Student: The target is a cold shock protein from Arthrobacter globiformis. Its site is an aromatic patch on a beta sheet, bordered by loops bearing charged residues. The binder is an antibody Fv.

Target sequence: MAQGTVKWFNAEKGFGFITPDDSDGDVFVHYSEIQTGGFKTLDENARVQFEIGQGAKGPQATGVTLV

Starting binder: VH: EVQLVESGGGLVQPGGSLRLSCAASGFTLSDYIMNWVRQAPGKGLEWVGEIRHAAGLETTHYAESVKGRFTISRDDSKNSLYLQMNSLKTEDTAVYYCAREPDMYELWLSRGNVEAPWGQGTTVTVSS VL: DIVMTQTPLSLSVTPGQPASISCKSSQSLQLHPAFTLLNWVLQKPGQSPQRLIYEVSKRASGVPDRFSGSGSGTDFTLKISRVEAEDVGVYYCMQDRSGLTFGQGTKLEIK

Tutor: Every structure and binding effect we discuss is a computed prediction, not a measurement. Numbering runs sequentially along each chain. Binder residues are marked heavy or light; all others are the target's.

Student: The starting design is the current lead for the first round. Could heavy H53M/light R97V weaken the interaction?

Tutor: Unlikely; predicted binding stays similar, so neither mutation is kept. Heavy Met53 still rests against target Tyr31, without the histidine's hydrogen bonds. Light position 97 only grazes Lys13 with either side chain.

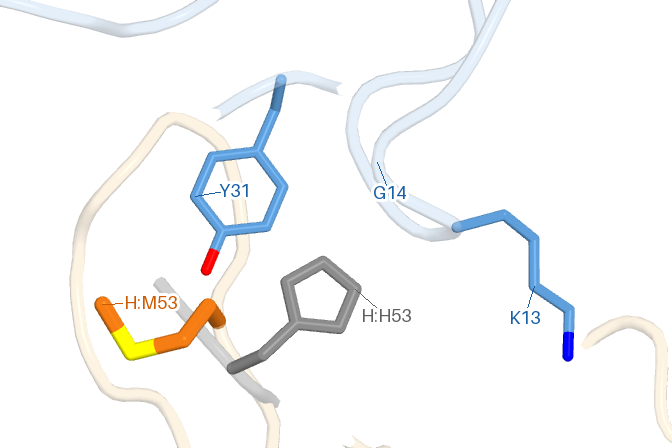
Heavy H53M, old side chain gray and new orange, with target Lys13, Gly14 and Tyr31 in blue. Each close-up shows one of several predicted models, with close polar atoms joined by dashes; the description keeps to bonds found in a majority of the models.

Student: Would heavy Y105L be preferred over the current lead?

Tutor: Yes, it is predicted to bind far better and takes the lead. In CDR-H3, the tyrosine lies against target Phe28, Lys57 and Gly58 and hydrogen-bonds to Pro59's backbone. Leucine meets His30 instead, and the binder shifts: heavy Asp103 trades its Lys57 salt bridge for a hydrogen bond to His30. The smaller side chain may allow a better overall fit.

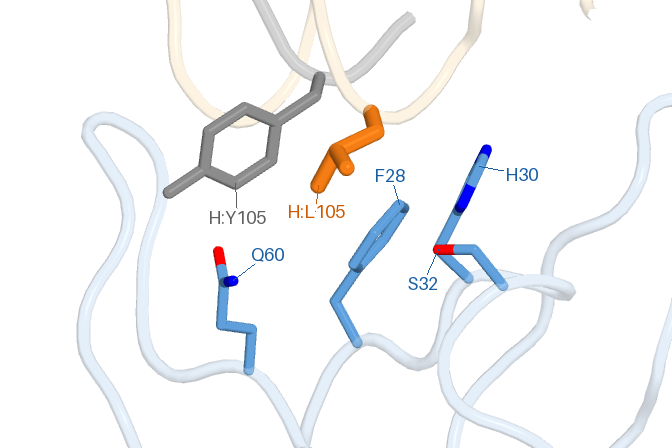
Heavy Y105L near target Phe28, His30 and Gln60, with the old binder overlaid on the new pose.

Student: Is heavy L109T going to bind worse?

Tutor: No, better, according to the prediction, and it carries forward. Both side chains merely brush target Gly55, Ala56 and Gln60, so the contacts don't explain the gain.

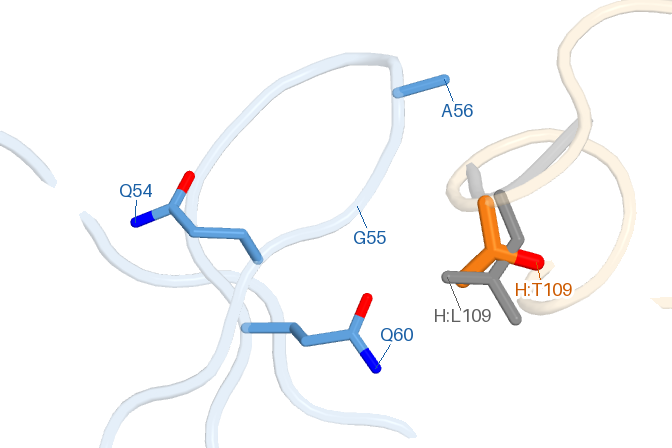
Heavy L109T beside target Gln54, Gly55, Ala56 and Gln60.

Student: Does heavy H53F/L57G hold the target more tightly?

Tutor: Seemingly not; its modelled grip stays similar, and the current lead stands. In CDR-H2, phenylalanine keeps the contact with target Tyr31 and adds Lys13 and Gly14, while glycine gives up leucine's contact with Phe39. Gain and loss may cancel.

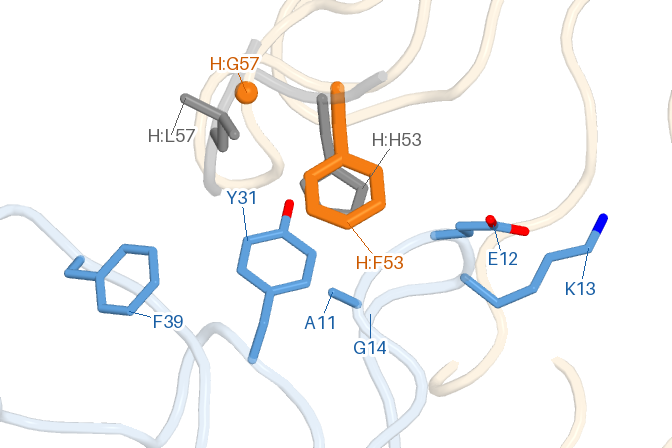
Heavy H53F/L57G with target Lys13, Gly14, Tyr31 and Phe39.

Student: Any binding penalty from heavy D31I/W108V?

Tutor: Yes, a large predicted penalty, so both are dropped. Heavy Trp108 now spans target Phe17, Phe28 and Lys57 through Gln60, hydrogen-bonding to the backbone from Ala56 to Gly58. Valine reaches only Phe17. Heavy position 31 also loses its backbone hydrogen bond to Tyr31, and the binder moves. Either mutation could be responsible.

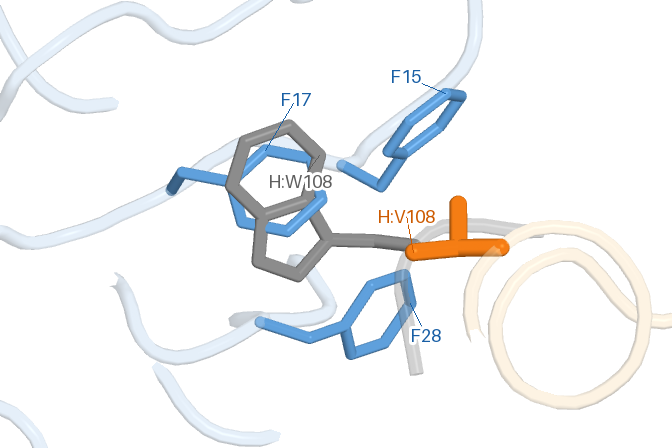
Heavy W108V near target Phe15, Phe17 and Phe28, with the old binder overlaid on the new pose.

Student: Could light L31I/F35W weaken the interaction?

Tutor: Yes, it is expected to weaken it greatly, and the current lead stays. Local packing hardly explains why: in CDR-L1, isoleucine keeps target Phe15 and adds Trp8, while tryptophan keeps Phe15, Phe28 and Lys57. The new shapes may disturb things farther away, where heavy Arg52 loses its salt bridge to Glu12 and heavy Asp103 its bond to His30.

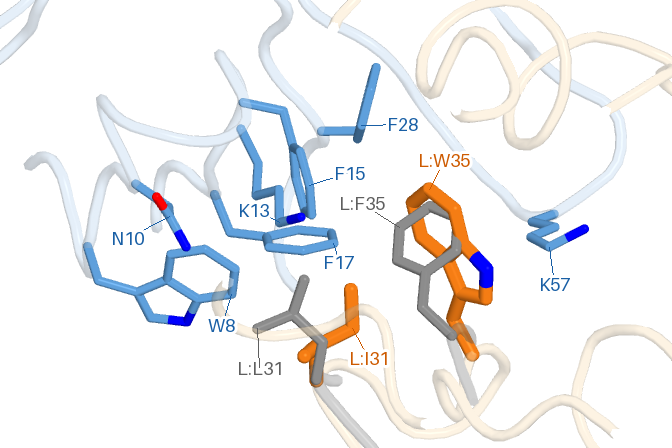
Light L31I/F35W with target Trp8, Phe15, Phe17, Phe28 and Lys57.

Student: Would heavy W108Q/T109L be preferred for engaging the target?

Tutor: Yes, its predicted binding is slightly better, making it the current lead. Glutamine gives up much of tryptophan's packing but retains target Phe28 and the hydrogen bonds to Ala56, Lys57 and Gly58, adding one to Gln60. An amide plausibly suits this polar edge. The restored heavy Leu109 remains peripheral, though this round alone cannot divide the credit.

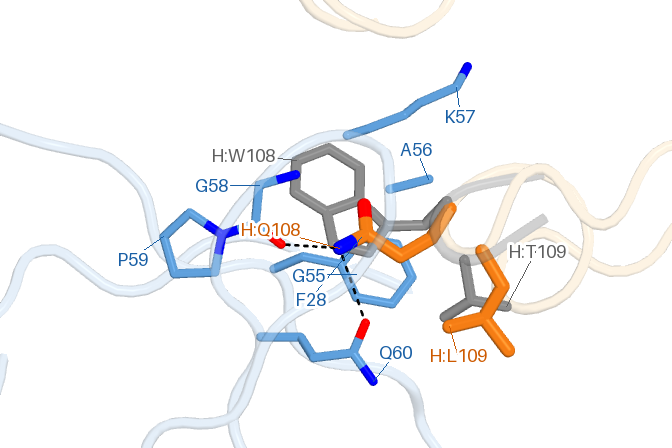
Heavy W108Q/T109L with target Phe28 and Gly55 through Gln60.

Student: On this background, is heavy L109T going to bind worse?

Tutor: No, about equally in the prediction, so leucine stays. Either residue just skims target Gly55, Ala56 and Gln60. Threonine's earlier benefit apparently depends on context, and the previous round's small gain probably comes from the glutamine.

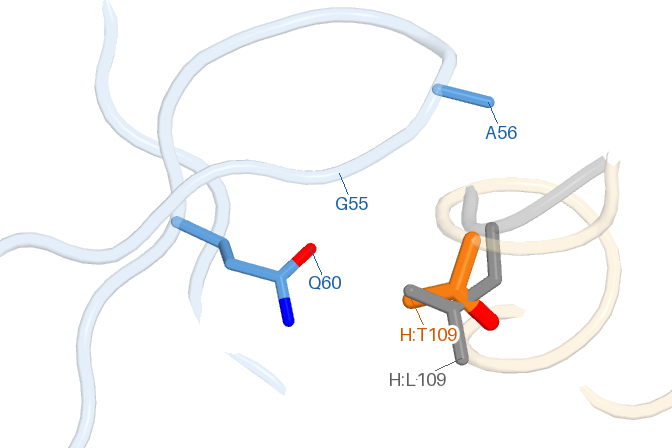
Heavy L109T beside target Gly55, Ala56 and Gln60.

Student: Does heavy H53F alone hold on more tightly?

Tutor: Seemingly not; its computed grip loosens sharply, so histidine stays. Both rings contact target Tyr31, but the binder repositions and heavy Arg52 no longer lies against Glu12. This mutation is tolerated alongside heavy L57G on an earlier background, so its cost seems to depend on the surrounding sequence.

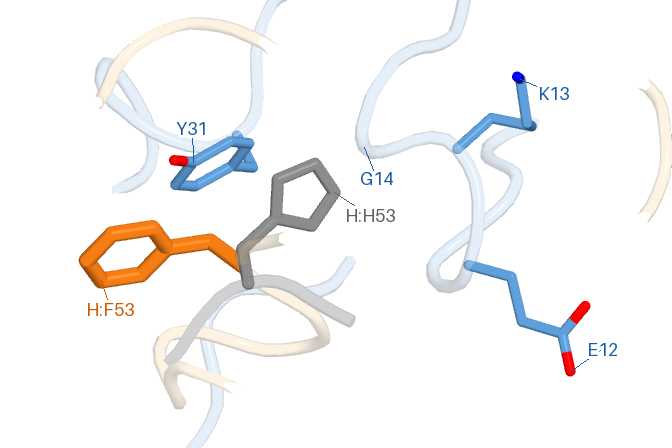
Heavy H53F with target Glu12, Lys13, Gly14 and Tyr31.

Student: Any penalty from heavy R52G?

Tutor: Yes, a slight predicted one, and it isn't kept. Glycine cannot replace arginine's packing against target Glu12. Heavy His61 picks up a hydrogen bond to that glutamate, which may soften the loss.

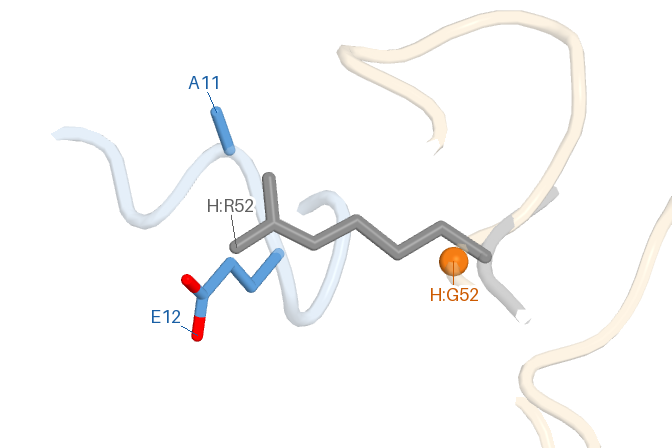
Heavy R52G beside target Ala11 and Glu12.

Student: Could heavy D103S weaken the interaction?

Tutor: Yes, predicted binding weakens, so aspartate stays. It sits against target His30 and hydrogen-bonds to it, whereas serine scarcely reaches. The longer, charged side chain probably makes a better partner for that ring. Heavy Leu105 also loses contact with Phe28.

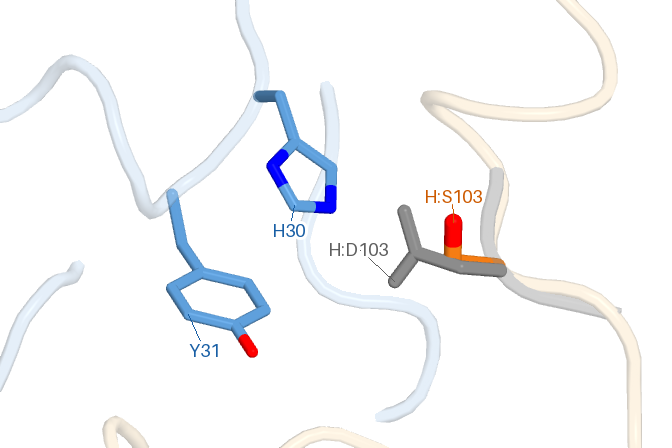
Heavy D103S beside target His30 and Tyr31.

Student: Would heavy L105A/light F35D be preferred over the current lead?

Tutor: No, the lead is predicted to bind far better and remains. Heavy Leu105 covers target Phe28 and His30; light Phe35 covers Phe15, Phe17, Phe28 and Lys57. The variant cannot be placed reliably, so its contacts are unknown. Removing hydrophobic bulk and bringing a charge to this aromatic patch could both hurt.

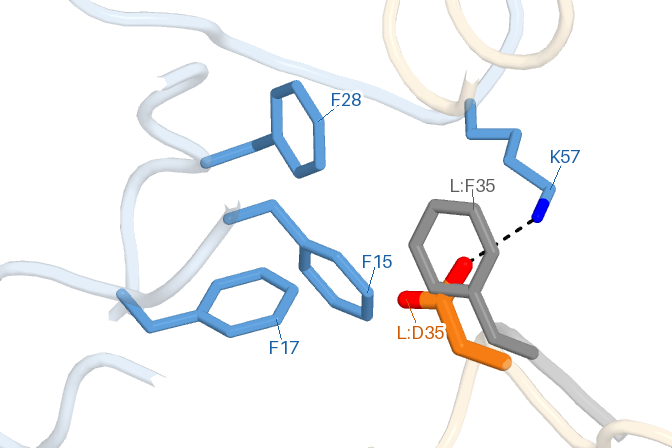
Light F35D with target Phe15, Phe17, Phe28 and Lys57.

Student: Is heavy E50H/light S98Y going to bind worse?

Tutor: No, about equally as modelled, so neither is adopted. Heavy Glu50 puts a negative charge near target Glu12; histidine replaces that likely repulsion with a hydrogen bond. In CDR-L3, tyrosine leans on Glu12, which serine hardly reaches. Losses elsewhere, including heavy Asp31's backbone bond to Tyr31, may offset these gains.

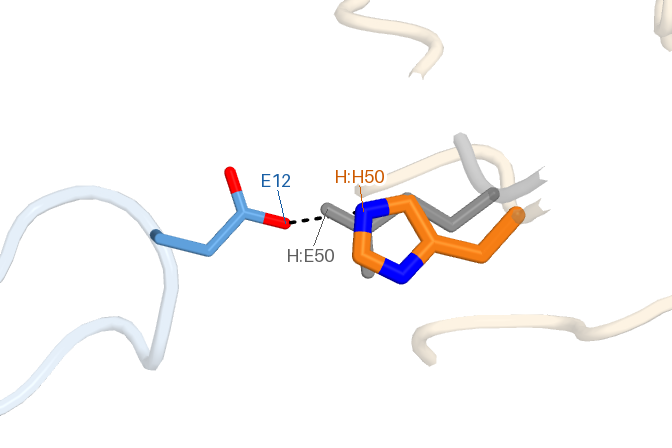
Heavy E50H beside target Glu12.

Student: Does light L31W hold the target more tightly?

Tutor: Seemingly not; its predicted grip is far looser, and it is discarded. Leucine nestles against target Phe15, while tryptophan yields no dependable binding arrangement. The double ring may simply be too large here.

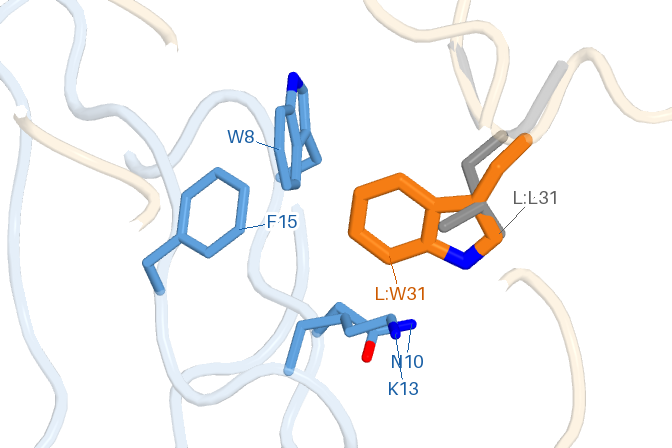
Light L31W near target Trp8, Asn10, Lys13 and Phe15, with the old binder overlaid on the new pose.

Student: Any binding penalty from light L31V?

Tutor: None is predicted, and no bonus either, so leucine remains. Valine only brushes target Trp8 and Phe15, and light Phe35 also slips off Phe15. Close packing at light position 31 therefore seems dispensable.

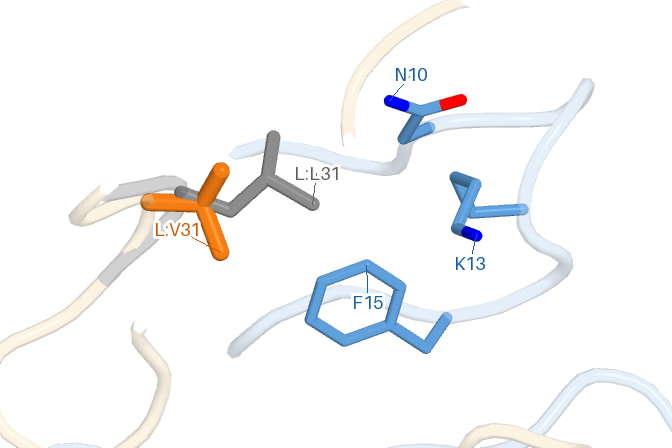
Light L31V with target Asn10, Lys13 and Phe15.

Student: Could light D96A weaken the interaction?

Tutor: Yes, computed binding weakens greatly, so the current lead stands. The backbone hydrogen bond to target Lys13 survives, so the direct contact doesn't explain it. The binder shifts, and heavy Ala55 loses its hold on Lys40. Aspartate may help shape the antibody's own loops.

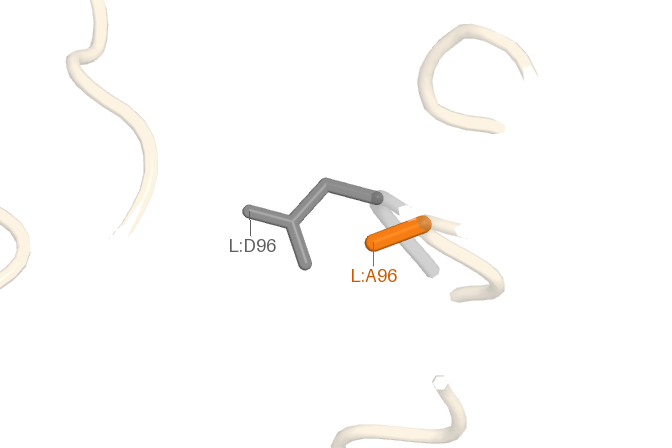
Light D96A, with no target residue close enough to be drawn.

Student: Would heavy E50R/light S98R be preferred over the current lead?

Tutor: No; neither design is expected to bind better, and the lead is unchanged. Heavy Arg50 turns the like-charge pairing with target Glu12 into a salt bridge, while light Arg98, like serine, only grazes it. Meanwhile heavy His53 loses Tyr31 and heavy Leu57 loses Phe39, perhaps cancelling the benefit.

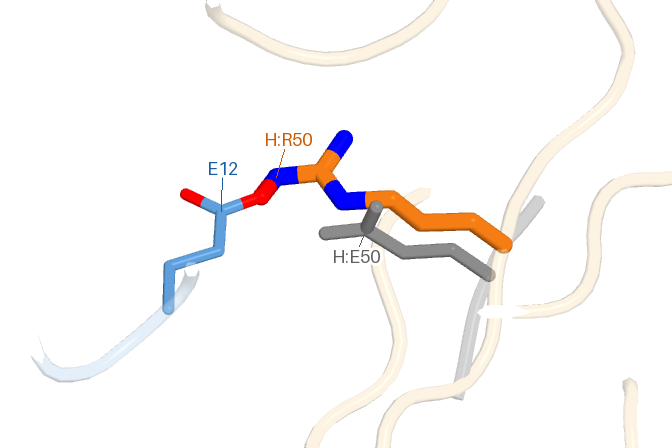
Heavy E50R beside target Glu12.

Student: Is light F35Q/S98H going to bind worse?

Tutor: Yes, far worse by prediction, so both are dropped. Glutamine keeps target Phe15 but gives up Phe17, Phe28 and Lys57. Histidine gains a hydrogen bond to Glu12, yet the binder moves and heavy Glu101 loses its salt bridge to Lys13. Losing the aromatic ring is a plausible cause, though neither mutation is tested alone.

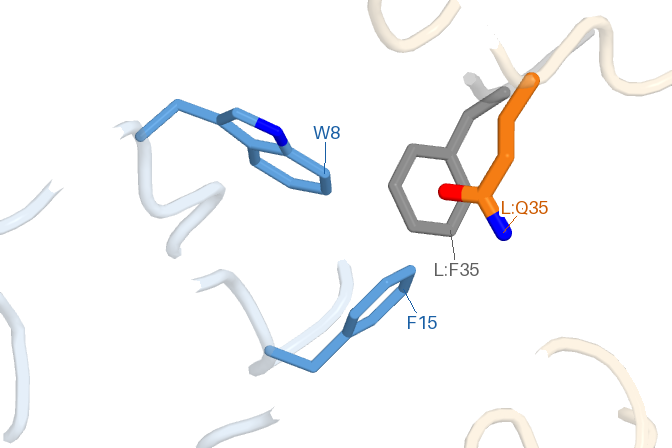
Light F35Q near target Trp8 and Phe15, with the old binder overlaid on the new pose.

Student: Which design is best overall?

Tutor: The one carrying heavy Y105L/W108Q, with heavy position 109 back at leucine. It is predicted to bind far better than the start, and its interface is modelled with confidence.

Final binder: VH: EVQLVESGGGLVQPGGSLRLSCAASGFTLSDYIMNWVRQAPGKGLEWVGEIRHAAGLETTHYAESVKGRFTISRDDSKNSLYLQMNSLKTEDTAVYYCAREPDMLELQLSRGNVEAPWGQGTTVTVSS VL: DIVMTQTPLSLSVTPGQPASISCKSSQSLQLHPAFTLLNWVLQKPGQSPQRLIYEVSKRASGVPDRFSGSGSGTDFTLKISRVEAEDVGVYYCMQDRSGLTFGQGTKLEIK

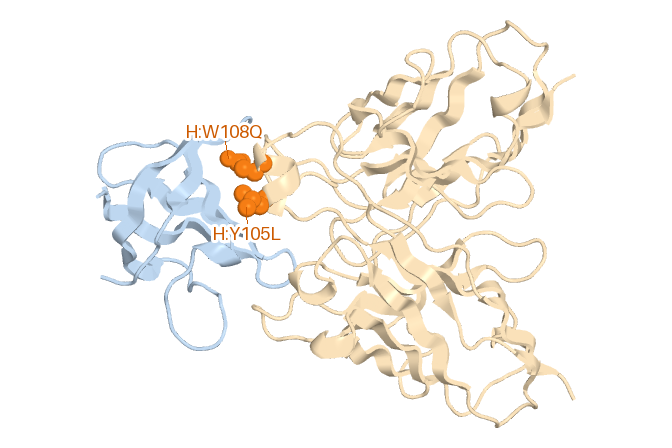
The final complex, target pale blue and binder pale orange, with the side chains changed by heavy Y105L/W108Q as orange spheres.

Student: What does this target want from a binder?

Tutor: The predictions favor well-sized hydrophobic side chains over the aromatic patch: light Phe35 across target Phe15, Phe17 and Phe28, heavy Leu105 against Phe28 and His30, and leucine or valine at light position 31. Around it they favor polar partners: heavy Asp103 for His30, heavy Gln108 for the backbone from Ala56 to Gly58 and for Gln60, and, modestly, heavy Arg52 at Glu12. Further bonds to Glu12 bring no predicted gain in the combinations tried.

They also favor keeping light Asp96 and being wary of phenylalanine at heavy position 53. They argue against tyrosine at heavy position 105 and tryptophan at light position 31 and, from paired mutations only, against replacing light Phe35 or putting valine at heavy position 108.